# Varying a minibinder against cyanobacterial ferredoxin

The target is ferredoxin from Cyanobacteriota: MPHTIVTETCEGVADCVEACPVACIHPGDGKNTIGTDWYWIDFATCIDCGICLQVCPVEGAILPEERPDLQKSPA

The starting design is a minibinder of 81 residues: SPSRIAAAVAIIRDVARENGATVIKATAKPDPEENRFAVTVITDLGELTFEPSSIELNISPENSRLIAESMVNILRKRAAQ

Folding the sequences together gives this model.
């Protein structure tokens, strides 16, 4: 069960992108509603290792479950 | 299979040691409530946990090496700060 980056909680720190061992985390287009960059997890590539959650300094930005409703990909 | 999980833990320990971390403990613990397991690596540089779940079919020696390299890089960056 892959991890999820909550689009509207992400603060654009990008530590998760560097940390992902399979490089499944990609930049989103534009800014989220709090005005920062944001990232999203390709659920099909994610190996559910949890490293992104460990490294993200933003409380609640990454969930250890697949929540496509909370992770918007670029429209 | 349980033997794949044990092999992954051994690879992670060995790769971490090869990258200069002193590995104090590397364990895998089941989490039946989440239908997954957690691998914890405790080193002189710090502790990191990852939680491969029912994806044990995705835990290959190659993925285990990639995970271990990422963990060491993260711990080194934290220790340098």
């Amino acid at each position: 069960m892959p991890h999820t980056i909550v689009t509207e909680t992400c603060e654009g720190v990008a530590d998760c992108v560097e940390a992902c061992p399979v490089a499944c985390i990609h930049p989103g287009d534009g800014k989220n509603t709090i005005g920062t960059d944001w990232y999203w997890i390709d659920f099909a590539t994610c190996i559910d290792c949890g490293i992104c959650l460990q490294v993200c300094p933003v409380e609640g930005a990454i969930l250890p479950e697949e929540r496509p409703d909370l992770q918007k990909s670029p429209a | 299979s349980p033997s794949r999980i044990a092999a992954a833990v051994a690879i992670i320990r060995d790769v971490a040691r090869e990258n200069g971390a002193t590995v104090i403990k590397a364990t895998a613990k089941p989490d039946p409530e989440e239908n997954r397991f957690a691998v914890t690596v405790i080193t002189d540089l710090g502790e990191l946990t990852f939680e491969p779940s029912s994806i044990e079919l995705n835990i290959s020696p190659e993925n285990s090496r990639l995970i271990a390299e990422s963990m060491v890089n993260i711990l080194r960056k934290r220790a340098a700060q």

The site is a mostly nonpolar patch built from ferredoxin's A19, P21, I47, C49, I51 and V55, with the acidic E18 and D48 alongside. The binder meets it with its third helix, where I67 rests against target P21, I47, C49 and I51, and I74 against target A19 and V55. From the same helix, S70 hydrogen-bonds to the backbone of target A19, and K77 forms a salt bridge with target E18.

On the binder's third strand, L48 lies against target Q54. In the loop that follows, E51 makes a backbone-to-backbone hydrogen bond with target C49, while S53 hydrogen-bonds to target D48 and the backbone of target M1.

Every structure and outcome here is computed, and none is measured.

## Design 1: L48E, E51K and I67E

With L48E, E51K and I67E together, the binder is predicted to bind worse than the starting design, which stays in place. The variant has no reliable placement on ferredoxin, so its contacts are unknown. I67E is a natural suspect, since it puts a charge where isoleucine lay among target P21, I47, C49 and I51. But L48E also replaces the leucine against target Q54, and E51K reverses a charge beside target C49, so the blame cannot be assigned.

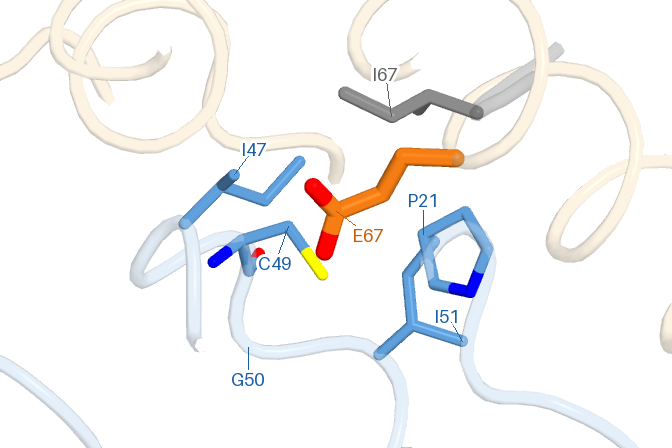
I67E, laid onto the earlier design's pose, with the old side chain gray, the new one orange, and target P21, I47, C49, G50 and I51 blue. Here and below, any dashes link polar atoms that lie close in one sampled model; only those that persist from model to model count as bonds in the text.

## Design 2: E34D

E34D leaves the modelled interaction about as strong as before and is not kept. Neither acid makes a lasting contact with the target from this binder loop, so shortening the side chain presumably has little to disturb.

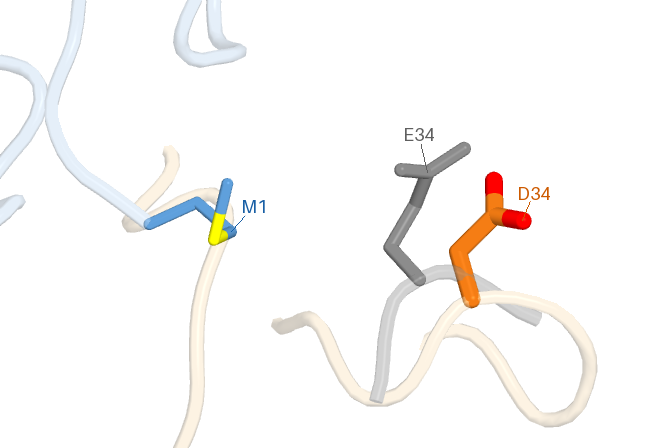
E34D, shown with target M1.

## Design 3: M71V

M71V is predicted to bind far more tightly, giving the best design so far. Methionine and valine alike only graze target I51 from the third helix, and the differences appear elsewhere. Binder F50 now settles against target I51, and binder L66 against target P21. Binder S53 exchanges its earlier hydrogen bond to target D48 for one between the two backbones. A reasonable inference is that the smaller side chain lets the surrounding residues seat more closely on the nonpolar patch.

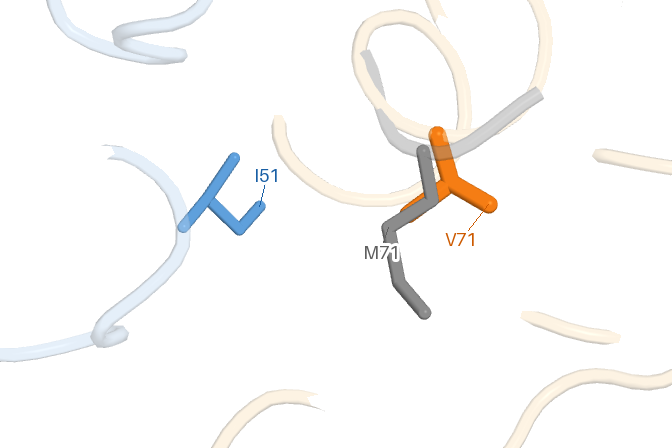
M71V beside target I51.

## Design 4: L57V

Predicted binding is essentially unchanged by L57V, so leucine stays. In this comparison neither residue holds a contact with ferredoxin from the binder's second helix, which fits the tolerance for a smaller nonpolar side chain.

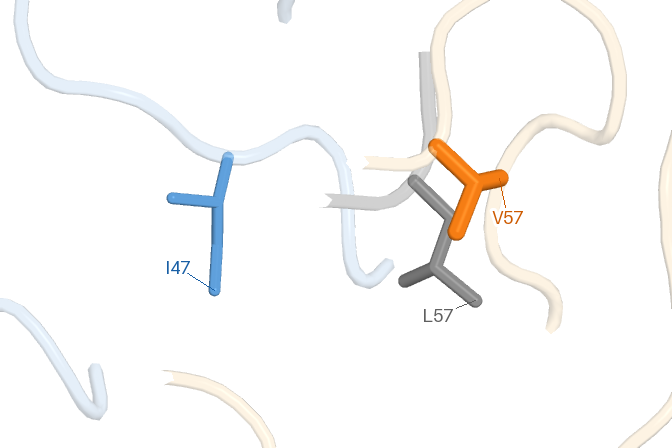
L57V, shown with target I47.

## Design 5: E56Q

E56Q is predicted to bind about as well as the best design so far and is not carried forward. The glutamate, in the second helix, only brushes target M1 and D48. Glutamine lies against target M1 and hydrogen-bonds to its backbone. Chain ends are often mobile, which may be why this added contact counts for so little.

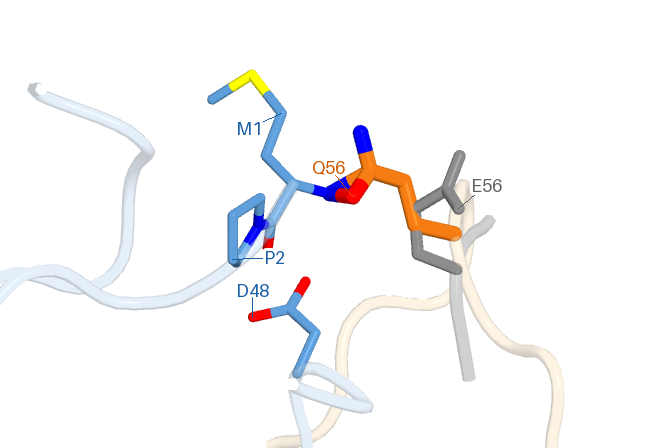
E56Q with target M1, P2 and D48.

## Design 6: E51D, N58S and V71I

Combining E51D, N58S and V71I makes the modelled interaction much weaker, and all three are dropped. In the second helix, serine loses the contact that N58 had with target I47, and binder S53 no longer rests against target D48. The other mutations change little that is visible: loop position 51 still skims target C49 and G50, and position 71 still grazes target I51. The lost packing could explain the result, as could renewed bulk at 71 or a shift in the loop, but this design does not separate them.

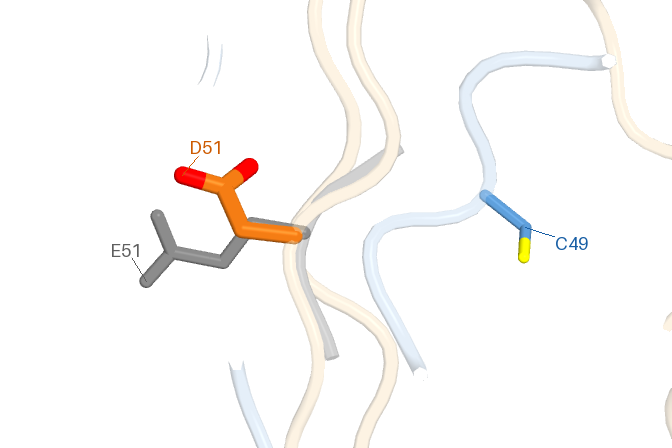
E51D beside target C49.

## Design 7: P52F

P52F is predicted to bind far more weakly, so proline is retained. It sits against target C49, whereas the phenylalanine variant has no dependable bound arrangement. Proline is compact and restricts the backbone, so a large aromatic replacement may both crowd the target and loosen the binder's loop.

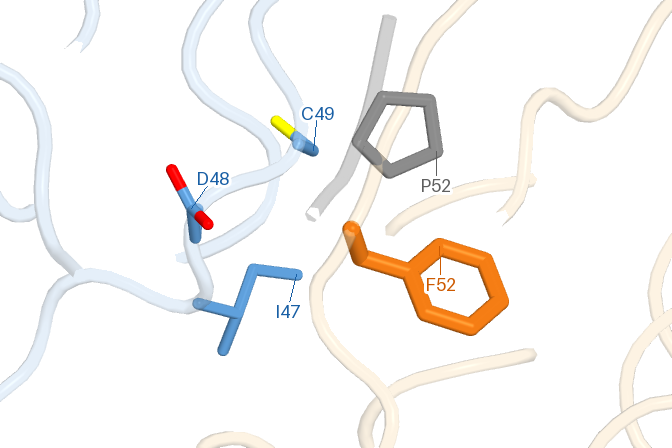
P52F with target I47, D48 and C49.

## Design 8: S53G

With S53G the modelled interaction gets stronger, and this becomes the best design so far. Glycine gives up serine's packing against target D48 but keeps the backbone-to-backbone hydrogen bond with it. That suggests the main chain is what matters at this loop position. Without a side chain, the loop may approach more comfortably or adopt angles that suit the bond better.

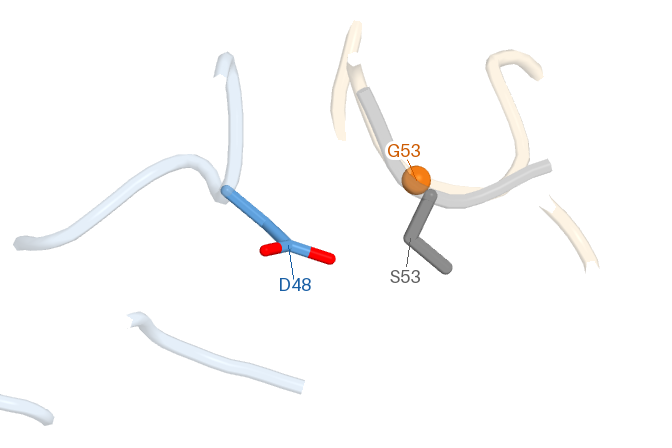
S53G beside target D48.

## Design 9: F50H

F50H is predicted to bind much worse and is set aside. Like phenylalanine, histidine reaches from the third strand to target I51, and it even adds a hydrogen bond to the backbone of target C49. The likely difficulty is that a smaller, polar ring is a poor partner for isoleucine, and the new bond may not repay the cost of taking histidine out of water.

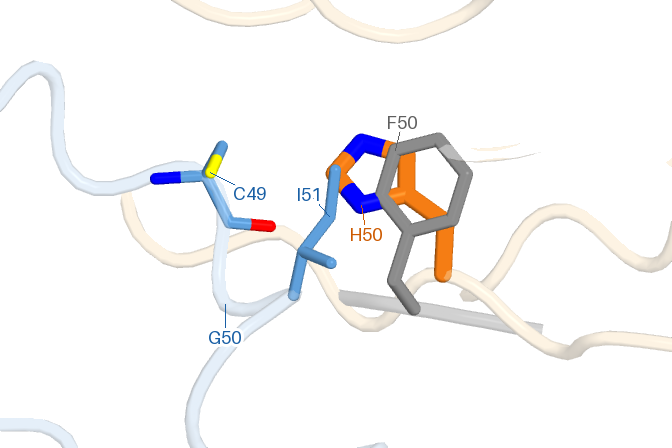
F50H with target C49, G50 and I51.

## Design 10: S70I

S70I makes no appreciable difference to predicted binding, and serine stays. From the third helix, serine hydrogen-bonds to the backbone of target A19 and touches target P21. Isoleucine cannot make that bond, but spreads across target A19, C20, P21 and I51. The wider nonpolar contact appears to offset the lost bond.

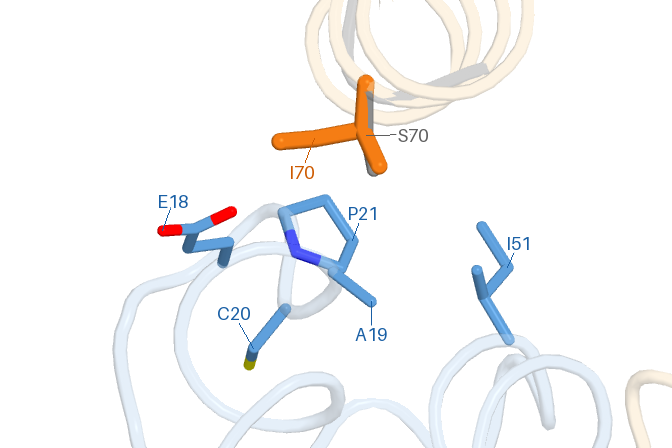
S70I with target E18, A19, C20, P21 and I51.

## Design 11: E51D, G53S and S70V

The design carrying E51D, G53S and S70V is predicted to bind far more weakly and is discarded. Its position on the target is too uncertain for new contacts to be read. G53S undoes the favorable mutation beside target D48, and S70V removes the hydroxyl that bonds to target A19. E51D, near target C49, now features in two much weaker modelled interactions, though always with other mutations, so its own effect is unresolved.

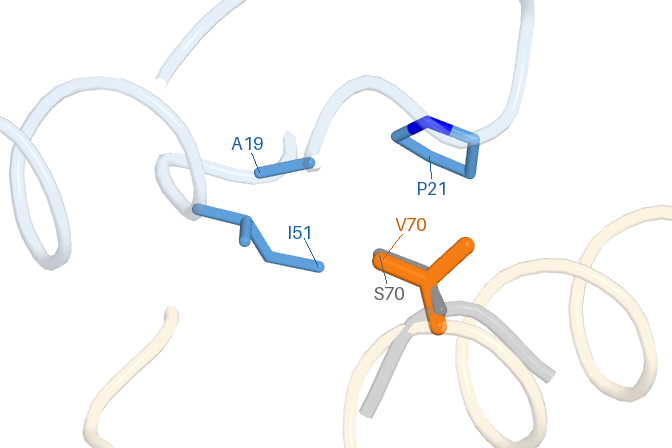
S70V with target A19, P21 and I51.

## Design 12: F50M

The modelled interaction gets much weaker with F50M, so phenylalanine remains. Methionine still reaches target I51, but binder L66 and I67 both lose their hold on target P21. Taken with F50H, this suggests that neither a ring nor a nonpolar side chain is enough by itself. Phenylalanine offers both, and may also brace the third helix against the target.

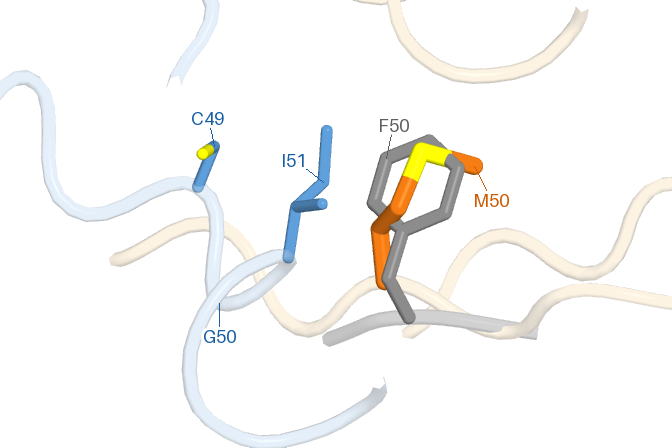
F50M with target C49, G50 and I51.

## Design 13: I74T

I74T is predicted to bind far worse and is not kept. Isoleucine in the third helix covers target A19 and V55, which the shorter, more polar threonine hardly reaches. Binder P52 also loses its contact with target C49, so poorer anchoring of the helix may be felt across the interface.

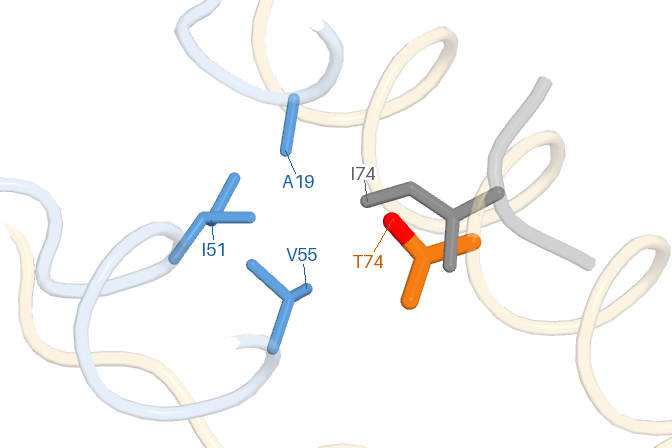
I74T with target A19, I51 and V55.

## Design 14: I42V

With I42V the modelled interaction holds steady, and the best design so far is unchanged. Neither residue engages ferredoxin from this position on the second strand, and valine keeps the branched, nonpolar character that suits a strand.

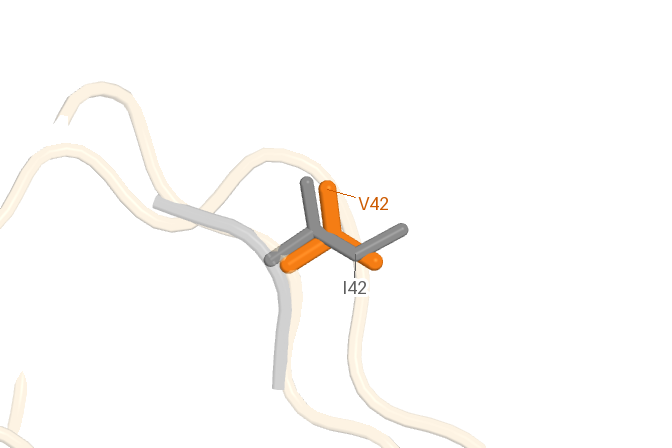
I42V, with no target residue close enough to be drawn.

## Design 15: R36N, P52Y and N58K

Together, R36N, P52Y and N58K weaken the modelled interaction, and none is carried forward. On the second strand, R36 has a salt bridge with target D48 and both touches target P64 and hydrogen-bonds to its backbone. Asparagine does none of this, and tyrosine at 52 loses proline's contact with target C49. Also gone are the backbone bond from binder G53 to target D48, the contact of binder N63 with target I47, and that of binder I67 with target C49.

There are gains as well. Lysine at 58 stays against target I47 and hydrogen-bonds to the backbone of target A44, T45 and C46, while the backbones of binder T49 and E51 bond to target Q54 and C49, respectively. The loop seems to sit differently, with new hydrogen bonds that do not make up for the losses.

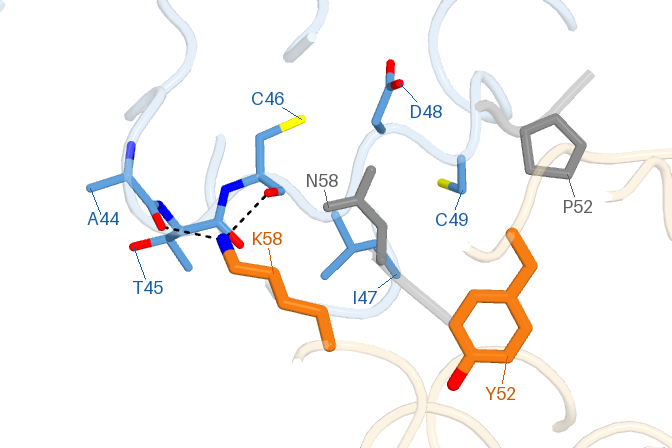
N58K and P52Y with target A44, T45, C46, I47, D48 and C49.

## Design 16: E51R, I59T and K77G

With E51R, I59T and K77G, the binder is predicted to bind more tightly and becomes the best design so far. Arginine at 51 only skims target D48 and C49, and position 59 in the second helix has no lasting target contact before or after. K77G actually removes the packing and salt bridge with target E18. The visible gain is at binder N58, which now hydrogen-bonds to the backbone of target I47 and rests against target C49.

Threonine may help its neighbor N58 into place, or arginine may suit the acidic surroundings better than glutamate. Since the mutations arrive together, none can take the credit.

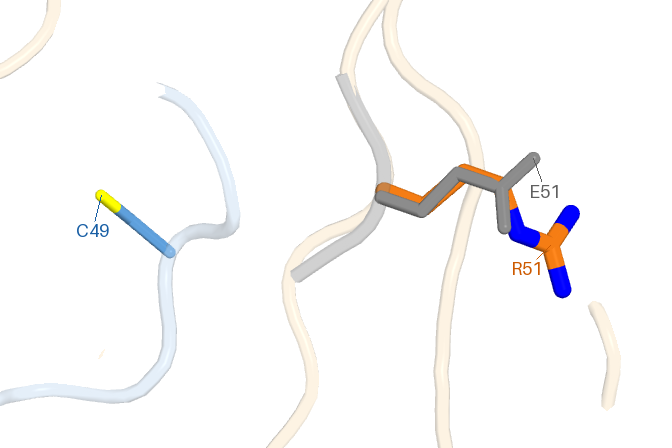
E51R beside target C49.

## Design 17: P52K, G53K and N63Y

P52K, G53K and N63Y make the modelled interaction far weaker and are not adopted. No trustworthy bound arrangement emerges, so only the old contacts offer clues. Lysines replace the proline against target C49 and the glycine bonded to target D48, while a bulky tyrosine replaces the third-helix asparagine against target I47. Long, charged side chains probably fit poorly in such a close-lying loop, although N63Y may contribute too.

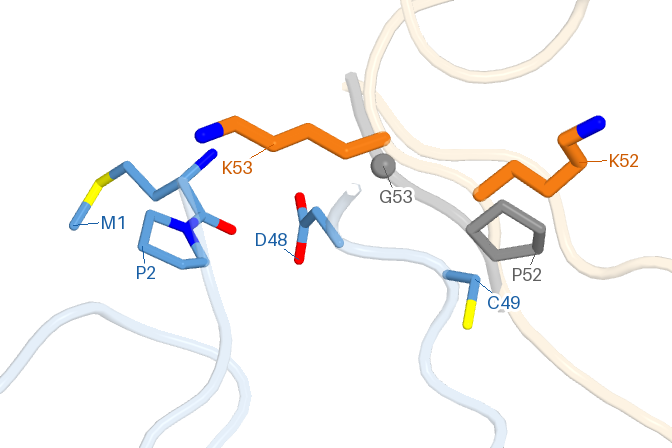
P52K and G53K, laid onto the earlier design's pose, with target M1, P2, D48 and C49.

## The final design

The best design overall is design 16: SPSRIAAAVAIIRDVARENGATVIKATAKPDPEENRFAVTVITDLGELTFRPGSIELNTSPENSRLIAESVVNILRGRAAQ

It carries E51R, S53G, I59T, M71V and K77G. Its interface is modelled with confidence, and it is predicted to bind far better than the starting design.

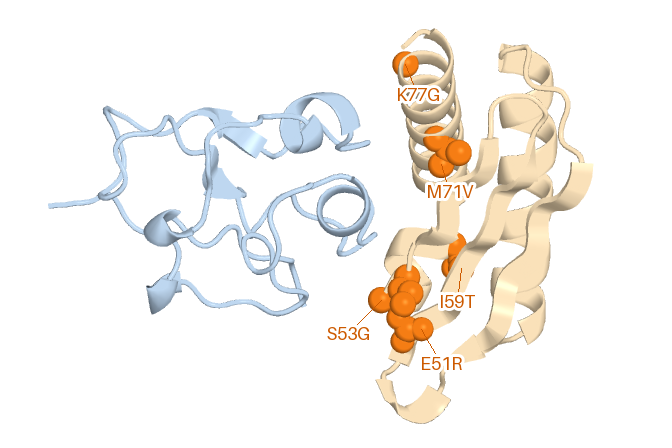
The whole final complex, with the target pale blue, the binder pale orange, and side chains that differ from the start as orange spheres.

## What this ferredoxin wants from a binder

The predictions favor well-fitted nonpolar side chains over the target's nonpolar patch. Binder F50 covers target I51, binder L66 and I67 gather around target P21, and binder I74 covers target A19 and V55. The clearest evidence is for phenylalanine at 50 and isoleucine at 74. At binder position 71, valine is strongly favored over methionine despite scarcely meeting the target, while 70 accepts either a hydrogen-bonding serine or a nonpolar isoleucine.

Along target I47, D48 and C49, the predictions favor a compact binder loop, with proline at 52 for packing and glycine at 53 for a backbone hydrogen bond. Around it, binder R36 and S54 make polar contacts with target D48, and binder L57, N58, N63 and I67 lie against target I47, though their individual importance is not established.

The mutations to avoid are those that put bulk into that loop, replace F50 with a polar or flexible side chain, or make I74 smaller and polar. A charge at 67 is suspect too, although it appears only in combination. Conservative mutations at binder positions 34, 42, 56 and 57 change little, and in these models an extra hydrogen bond is no guarantee of tighter binding, especially when it comes at the expense of nonpolar fit.